Side-chain replacements in a minibinder for cyclic pyranopterin monophosphate synthase

The target was bacterial cyclic pyranopterin monophosphate synthase.

Target sequence: MSDEKTFSHINASGQATMVDVGAKAVTAREAVACGRISMQAETIALLHRNALPKGNALEISRYAGIMAAKRTGELIPLCHPLGLDFVDVQITVASAHLEIEATARCHGKTGVEMEALTAVSVAALTLYDMCKAVDKTMVIGEIRLMKKTGGKSGEFVFVE

Starting binder sequence: MTLEEEYEALFQKYKNDPEGLQELQEKLMRHIKSGKATLADLKIGAKYLLMVLAAKQRLEEAKQ

Here is the predicted structure of the unmutated complex.
Amino acid sequence: MSDEKTFSHINASGQATMVDVGAKAVTAREAVACGRISMQAETIALLHRNALPKGNALEISRYAGIMAAKRTGELIPLCHPLGLDFVDVQITVASAHLEIEATARCHGKTGVEMEALTAVSVAALTLYDMCKAVDKTMVIGEIRLMKKTGGKSGEFVFVE
Amino acid sequence: MTLEEEYEALFQKYKNDPEGLQELQEKLMRHIKSGKATLADLKIGAKYLLMVLAAKQRLEEAKQ
């Protein structure tokens, strides 16, 4: 990990490069990310009664987020490929939005914040796809890291 | 036995049993959350998740 005031993916020549993690210790690492998708109340009602054209949106979107977390190294070119020990996505239904939370854990040399963020992002995209026939107003937003542990910097907790 | 063969056998056993389908769904989800699932396993799990969800919906509609 580089100094927080520099770009870790840029070498001394200013070229993009992967961070060299060869000297870092293997530790237990966790990250939690969140995001939201806003929806009309009618769309949320259809979700509750499983009446969307494409079927069970919540469980399918959880699965999609978990899949994406495991494929993050294929999606984000400068992320190190990781074997995750655990990943989960939880979706909470509120009156005008769905809250998405992803947790990722590994035992490795680099953090798992990108895996958690990717899980949230792809779960949100899957919810959008499942609902788009009935709701054209949805907004995906507030995708952010909530917590990470196990890195050189110690624990990070998002303060709103 | 491959993961696909195992899931197919469990699905055929439980396809008309809502509680068995719920158990299979939870088994699929536990596997993909864990570090044991390979990338190939994710595709197989997605297939059987969709089959389980469709079967559960069919059985719910048949109660009506």
């Amino acid at each position: 990990m580089s100094d927080e005031k520099t770009f870790s993916h840029i070498n001394a020549s200013g070229q993009a490069t992967m961070v060299d993690v060869g000297a870092k210790a293997v530790t237990a690492r966790e990250a939690v990310a969140c995001g939201r998708i806003s929806m009309q109340a009618e769309t949320i009602a259809l979700l509750h009664r499983n009446a969307l054209p494409k079927g069970n949106a919540l469980e399918i979107s959880r699965y999609a987020g978990i899949m994406a977390a495991k494929r993050t190294g294929e999606l984000i070119p400068l992320c190190h490929p990781l074997g995750l020990d655990f990943v989960d996505v939880q979706i909470t239904v509120a009156s005008a939005h769905l809250e998405i939370e992803a947790t990722a854990r590994c035992h490795g040399k680099t953090g798992v914040e990108m895996e958690a963020l990717t899980a949230v992002s792809v779960a949100a995209l899957t919810l959008y796809d499942m609902c788009k026939a009935v709701d054209k107003t949805m907004v995906i937003g507030e995708i952010r890291l909530m917590k990470k542990t196990g890195g050189k910097s110690g624990e990070f907790v998002f303060v709103e | 036995m491959t993961l696909e063969e195992e899931y197919e056998a469990l699905f055929q056993k439980y396809k008309n049993d809502p509680e068995g389908l719920q158990e299979l769904q939870e088994k699929l989800m536990r596997h993909i959350k864990s570090g044991k699932a390979t990338l190939a396993d994710l595709k197989i799990g997605a297939k059987y998740l969709l089959m389980v969800l469709a079967a559960k919906q069919r059985l719910e509609e048949a109660k009506q």

All structures and effects on binding described here were computed, not measured.

1. Lys33Glu was predicted to impair binding severely. In the parent (the best design so far), Lys33 of helix 2 formed a salt bridge with target Asp88, lay against Phe86 and Val87, and shared a backbone hydrogen bond with Val87. The variant could not be placed reliably on the target. Charge reversal probably turned attraction to Asp88 into repulsion, outweighing any benefit from nearby target Arg62.

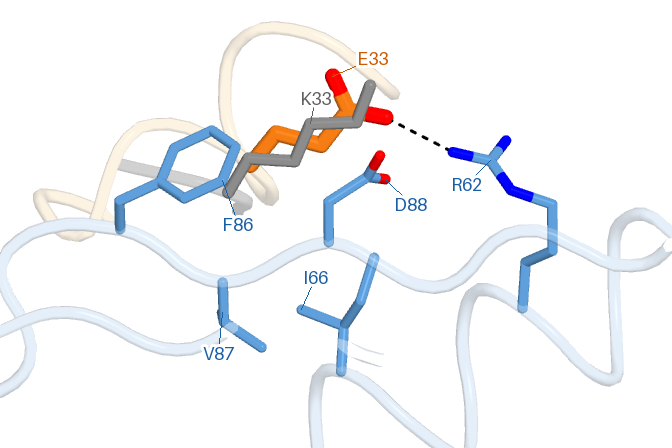
Lys33Glu near target Arg62, Phe86, Val87 and Asp88, with the old side chain gray, the new one orange and target residues blue. Only one of the repeated predictions is pictured each time, with dashes for its possible hydrogen bonds; the discussion ignores those that don't recur across predictions.

2. Gly45Phe came out far behind in the prediction. Gly45, in helix 3, only grazed target Tyr63, and with phenylalanine no dependable binding mode emerged. The absence of a side chain here may leave room that the tyrosine ring needs.

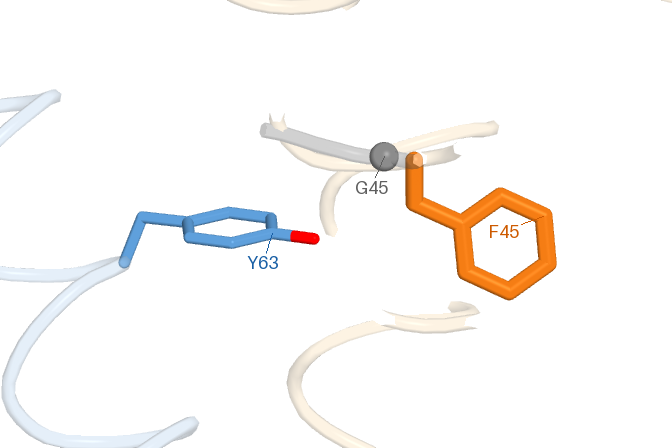
Gly45Phe, superimposed on the parent's pose, beside target Tyr63.

3. Ile32Val/Ala37Gln was predicted to weaken binding. Like isoleucine, Val32 in helix 2 contacted target Tyr63 and Ile66 and hydrogen-bonded through its backbone to Lys70. Binder loop residue 37 remained marginal to the interface, while Lys33 lost its packing against target Val87. Neither replacement could be blamed individually.

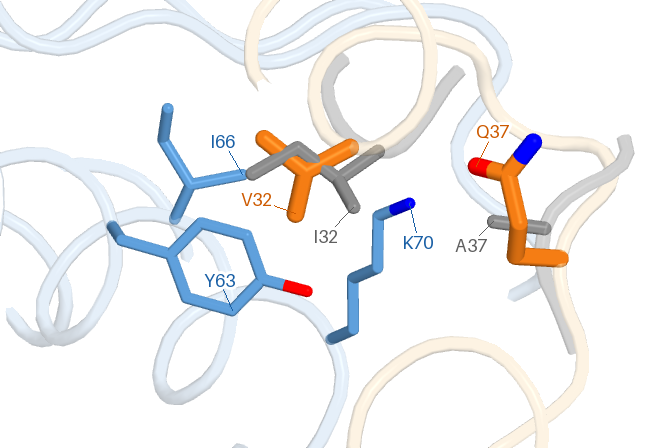
Ile32Val/Ala37Gln with target Tyr63, Ile66 and Lys70.

4. Glu26Asp/Leu42Phe was predicted to destabilize the complex. Residue 26, in helix 2, made no persistent target contact in either form. In helix 3, Phe42 kept leucine's contacts with target Met67 and Lys70 and added packing against Tyr63 and Ile66. However, target Lys70 lost its hydrogen bonds to the binder backbone at Ile32 and Ser34, gaining one at Ala37. The larger ring may have disturbed this polar network, although it was not tested alone.

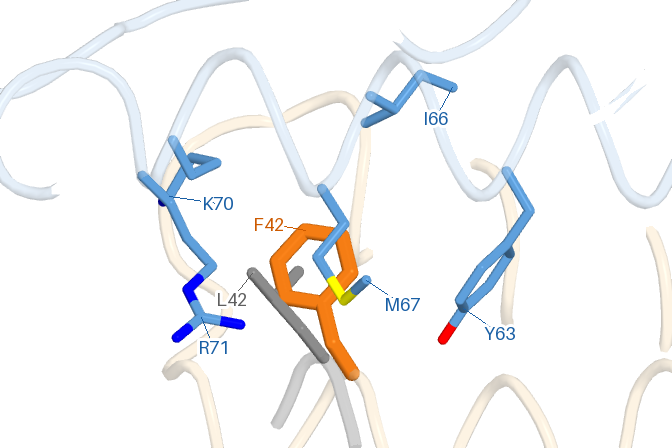
Leu42Phe among target Tyr63, Ile66, Met67 and Lys70.

5. Leu49Asn/Gln57His fell far behind the parent in the prediction. Of these helix 3 residues, Leu49 had rested against target Tyr63, whereas Gln57 had scarcely reached target Asn50. No credible complex was obtained. Loss of nonpolar packing at position 49 was a plausible cause, but histidine could have contributed.

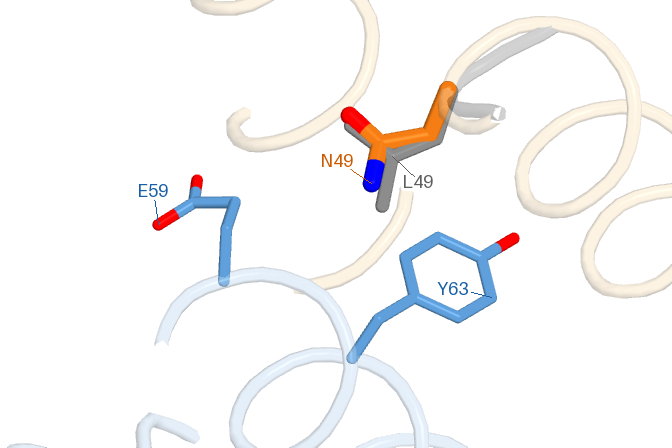
Leu49Asn, overlaid on the parent's pose, with target Glu59 and Tyr63.

6. Leu49Lys was predicted to weaken binding greatly. The binder's placement again became uncertain, this time through a change at position 49 alone. Burying a charge where leucine had covered target Tyr63 was probably costly, even with target Glu59 nearby.

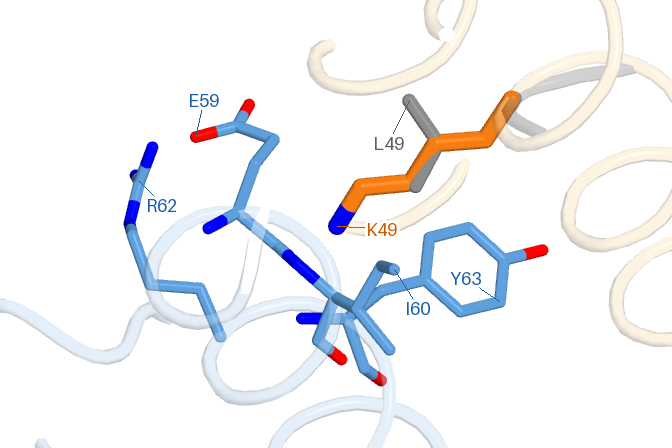
Leu49Lys, overlaid on the parent's pose, near target Glu59, Ile60, Arg62 and Tyr63.

7. Ile32Val/Leu50Met was predicted to improve binding and became the parent. Val32 preserved the contacts with target Tyr63, Ile66 and Lys70, and binder Leu28 gained packing against Tyr63. Met50, in helix 3, gave up leucine's contact with target Ile60, so the contacts did not clearly explain the gain. Since variant 3 also carried Val32, the accompanying replacements evidently mattered.

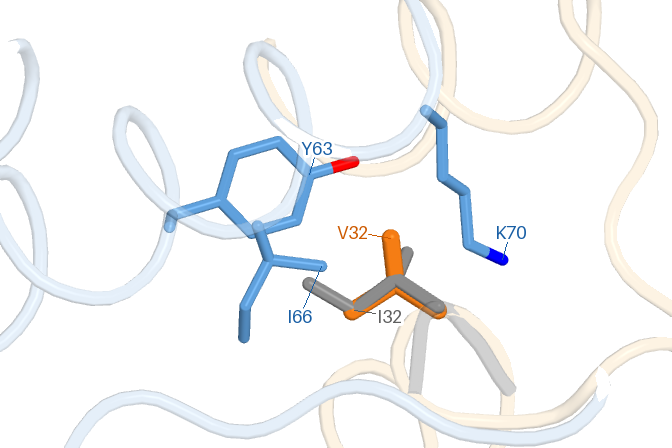
Ile32Val beside target Tyr63, Ile66 and Lys70.

8. Leu49Met was predicted to destabilize the complex markedly. Methionine still met target Tyr63 and, along with binder Met50, reached target Ile60. Elsewhere, binder Leu28 and Lys33 lost their packing against target Tyr63 and Val87, respectively. Hydrophobicity alone thus seemed insufficient at position 49, where leucine's branched shape may have seated the helices better.

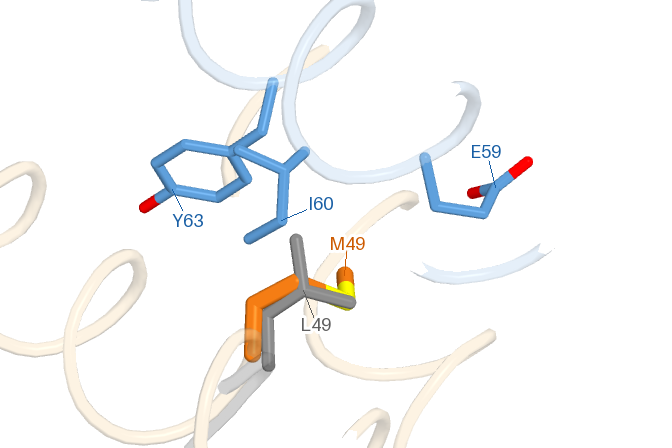
Leu49Met with target Glu59, Ile60 and Tyr63.

9. Leu53Gln left predicted binding essentially unchanged, and the parent was retained. At this helix 3 site, glutamine kept leucine's packing against target Asn56 and Ile60 but not Glu59, while binder Leu49 and Met50 gained contact with Ile60. The partly polar surroundings may accommodate either side chain.

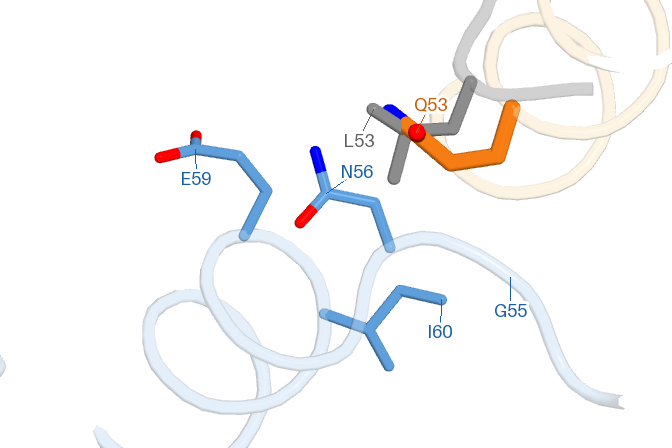
Leu53Gln near target Asn56, Glu59 and Ile60.

10. Leu28Ile/Asp41Gly came out behind in the prediction. Leu28 of helix 2 had packed against target Tyr63, which isoleucine only brushed. Binder residue 41 had little contact before or after. Poorer coverage of the tyrosine could have been responsible, as could glycine's tendency to loosen a helix, here helix 3.

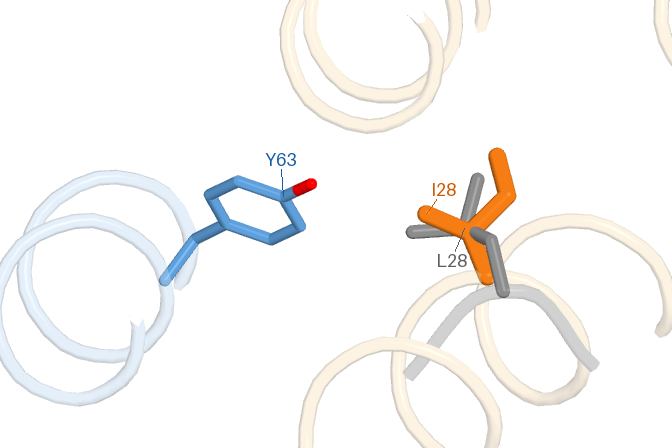
Leu28Ile beside target Tyr63.

11. With Leu28Glu/Lys33Trp, binding was predicted to weaken sharply, and no trustworthy arrangement of the two proteins was found. Glutamate put a charge where leucine had met target Tyr63, and tryptophan could not reproduce the salt bridge to target Asp88. Either change might have sufficed.

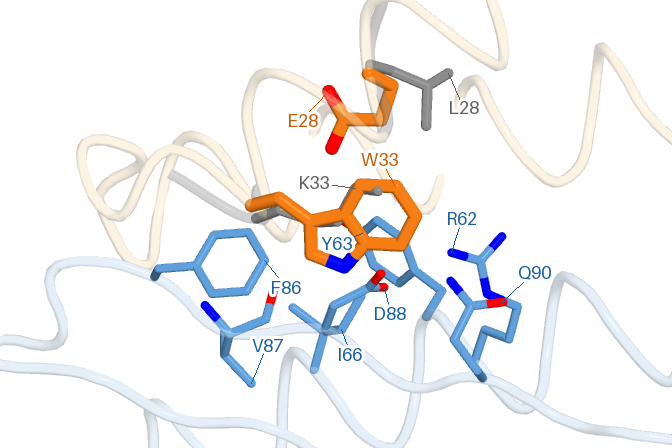
Leu28Glu/Lys33Trp, superimposed on the parent's pose, with target Arg62, Tyr63, Phe86, Val87 and Asp88.

12. Ala46Leu was predicted to strengthen binding and was carried forward. Like alanine, this helix 3 leucine lay against target Tyr63 and hydrogen-bonded to it through the backbone. The larger nonpolar side chain probably filled the space beside the ring more completely, although binder Leu28 lost its own packing there.

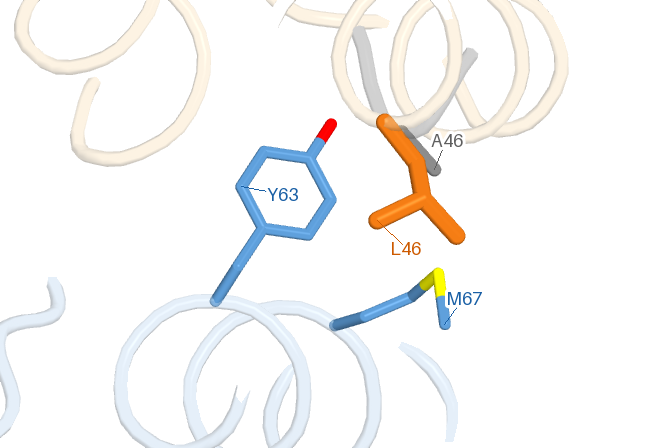
Ala46Leu with target Tyr63 and Met67.

13. Gln25Arg was predicted to impair binding. The hydrogen bond from this helix 2 position to target Glu59 became a salt bridge, but arginine also brought its positive charge close to target Arg62, and binder Val32 lost contact with target Ile66. Repulsion and lost packing apparently outweighed the new ion pair.

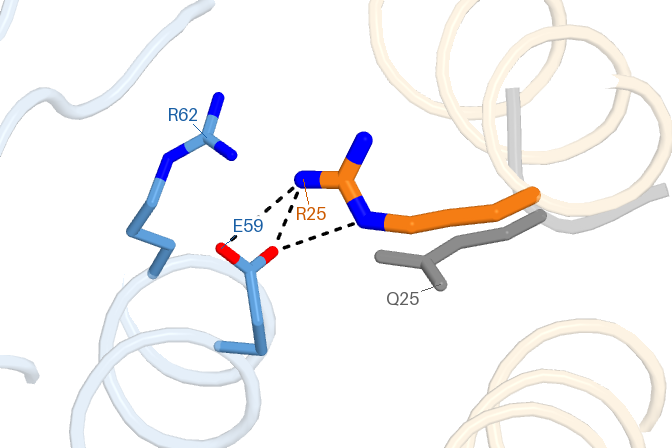
Gln25Arg near target Glu59 and Arg62.

14. Glu26Asp/Lys43Pro came out ahead in the prediction and became the parent. Residue 26 still had no lasting target contact. Neither had Lys43, early in helix 3, but proline lightly touched target Arg71, and binder Leu42 gained packing against that arginine. Removing a positive charge or adjusting the start of the helix may have allowed a closer fit, though the two replacements were not separated.

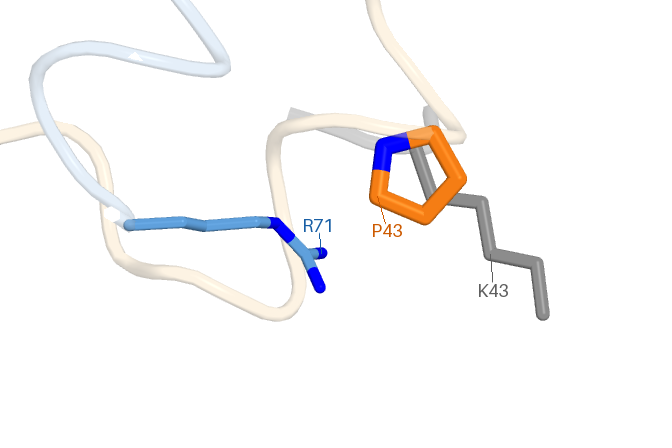
Lys43Pro beside target Arg71.

15. Leu39Pro/Gln57Arg finished about level with the parent in the prediction and was not adopted. At the start of helix 3, Pro39 lost leucine's packing against target Lys70 and only skimmed Arg71. Binder residue 57 exchanged a hydrogen bond to target Asn50 for one to the backbone of target Leu52. The effects may have been small or may have cancelled.

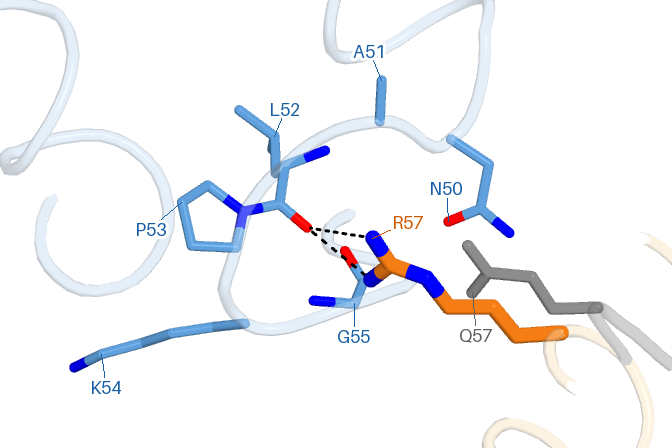
Gln57Arg alongside the target segment from Asn50 to Gly55.

16. Ser34Gln/Asp41Met was predicted to destabilize the complex severely. Loop residue 34 kept its backbone hydrogen bond to target Lys70, and residue 41 lost only a glancing contact with target Tyr63. Farther away, binder Gln25 and Leu53 lost their interactions with target Glu59, as did Leu42 with target Arg71. These scattered losses suggested a shift of the binder, which could not be assigned to either replacement.

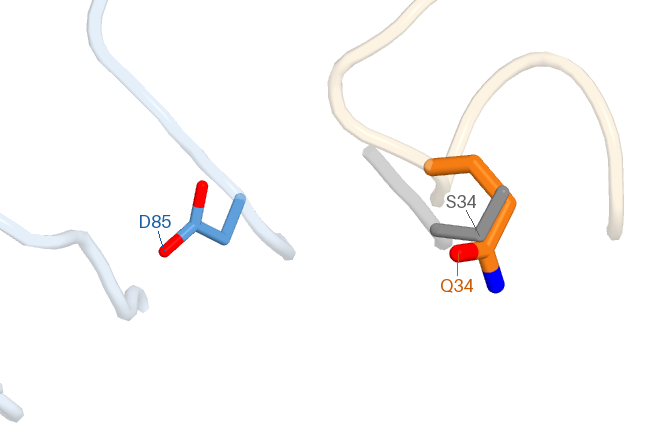
Ser34Gln near target Asp85.

The best design was variant 14, which carried Glu26Asp/Ile32Val/Lys43Pro/Ala46Leu/Leu50Met. It came out far ahead of the starting binder in the prediction, with a confidently modelled interface.

Final binder sequence: MTLEEEYEALFQKYKNDPEGLQELQDKLMRHVKSGKATLADLPIGLKYLMMVLAAKQRLEEAKQ

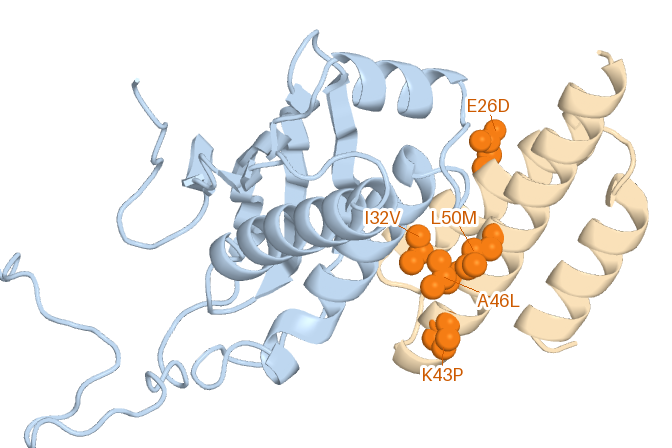
The final complex, with the target pale blue, the binder pale orange and side chains that differ from the start as orange spheres.

Overall, the predictions favored a nonpolar cradle around target Tyr63, built from binder Leu28, Val32, Leu46 and Leu49, with Leu42 covering target Met67, Lys70 and Arg71. Shape mattered alongside hydrophobicity: leucine surpassed alanine at position 46 and every alternative tried at 49, while glycine was far preferable to phenylalanine at 45. Around this core, the favored polar contacts joined binder Lys33 to target Asp88, neutral Gln25 to target Glu59, and the backbone of binder residues 32 to 35 to target Lys70, Asp85 and Val87. Positions 39, 53 and 57 appeared more tolerant, and Asp26, Val32, Pro43 and Met50 were supported only as members of paired replacements.

The predictions argued against an acidic residue at binder position 33, a bulky ring at 45, polar or unbranched substitutes for Leu49, and an arginine at 25 that gained a salt bridge at the price of approaching target Arg62.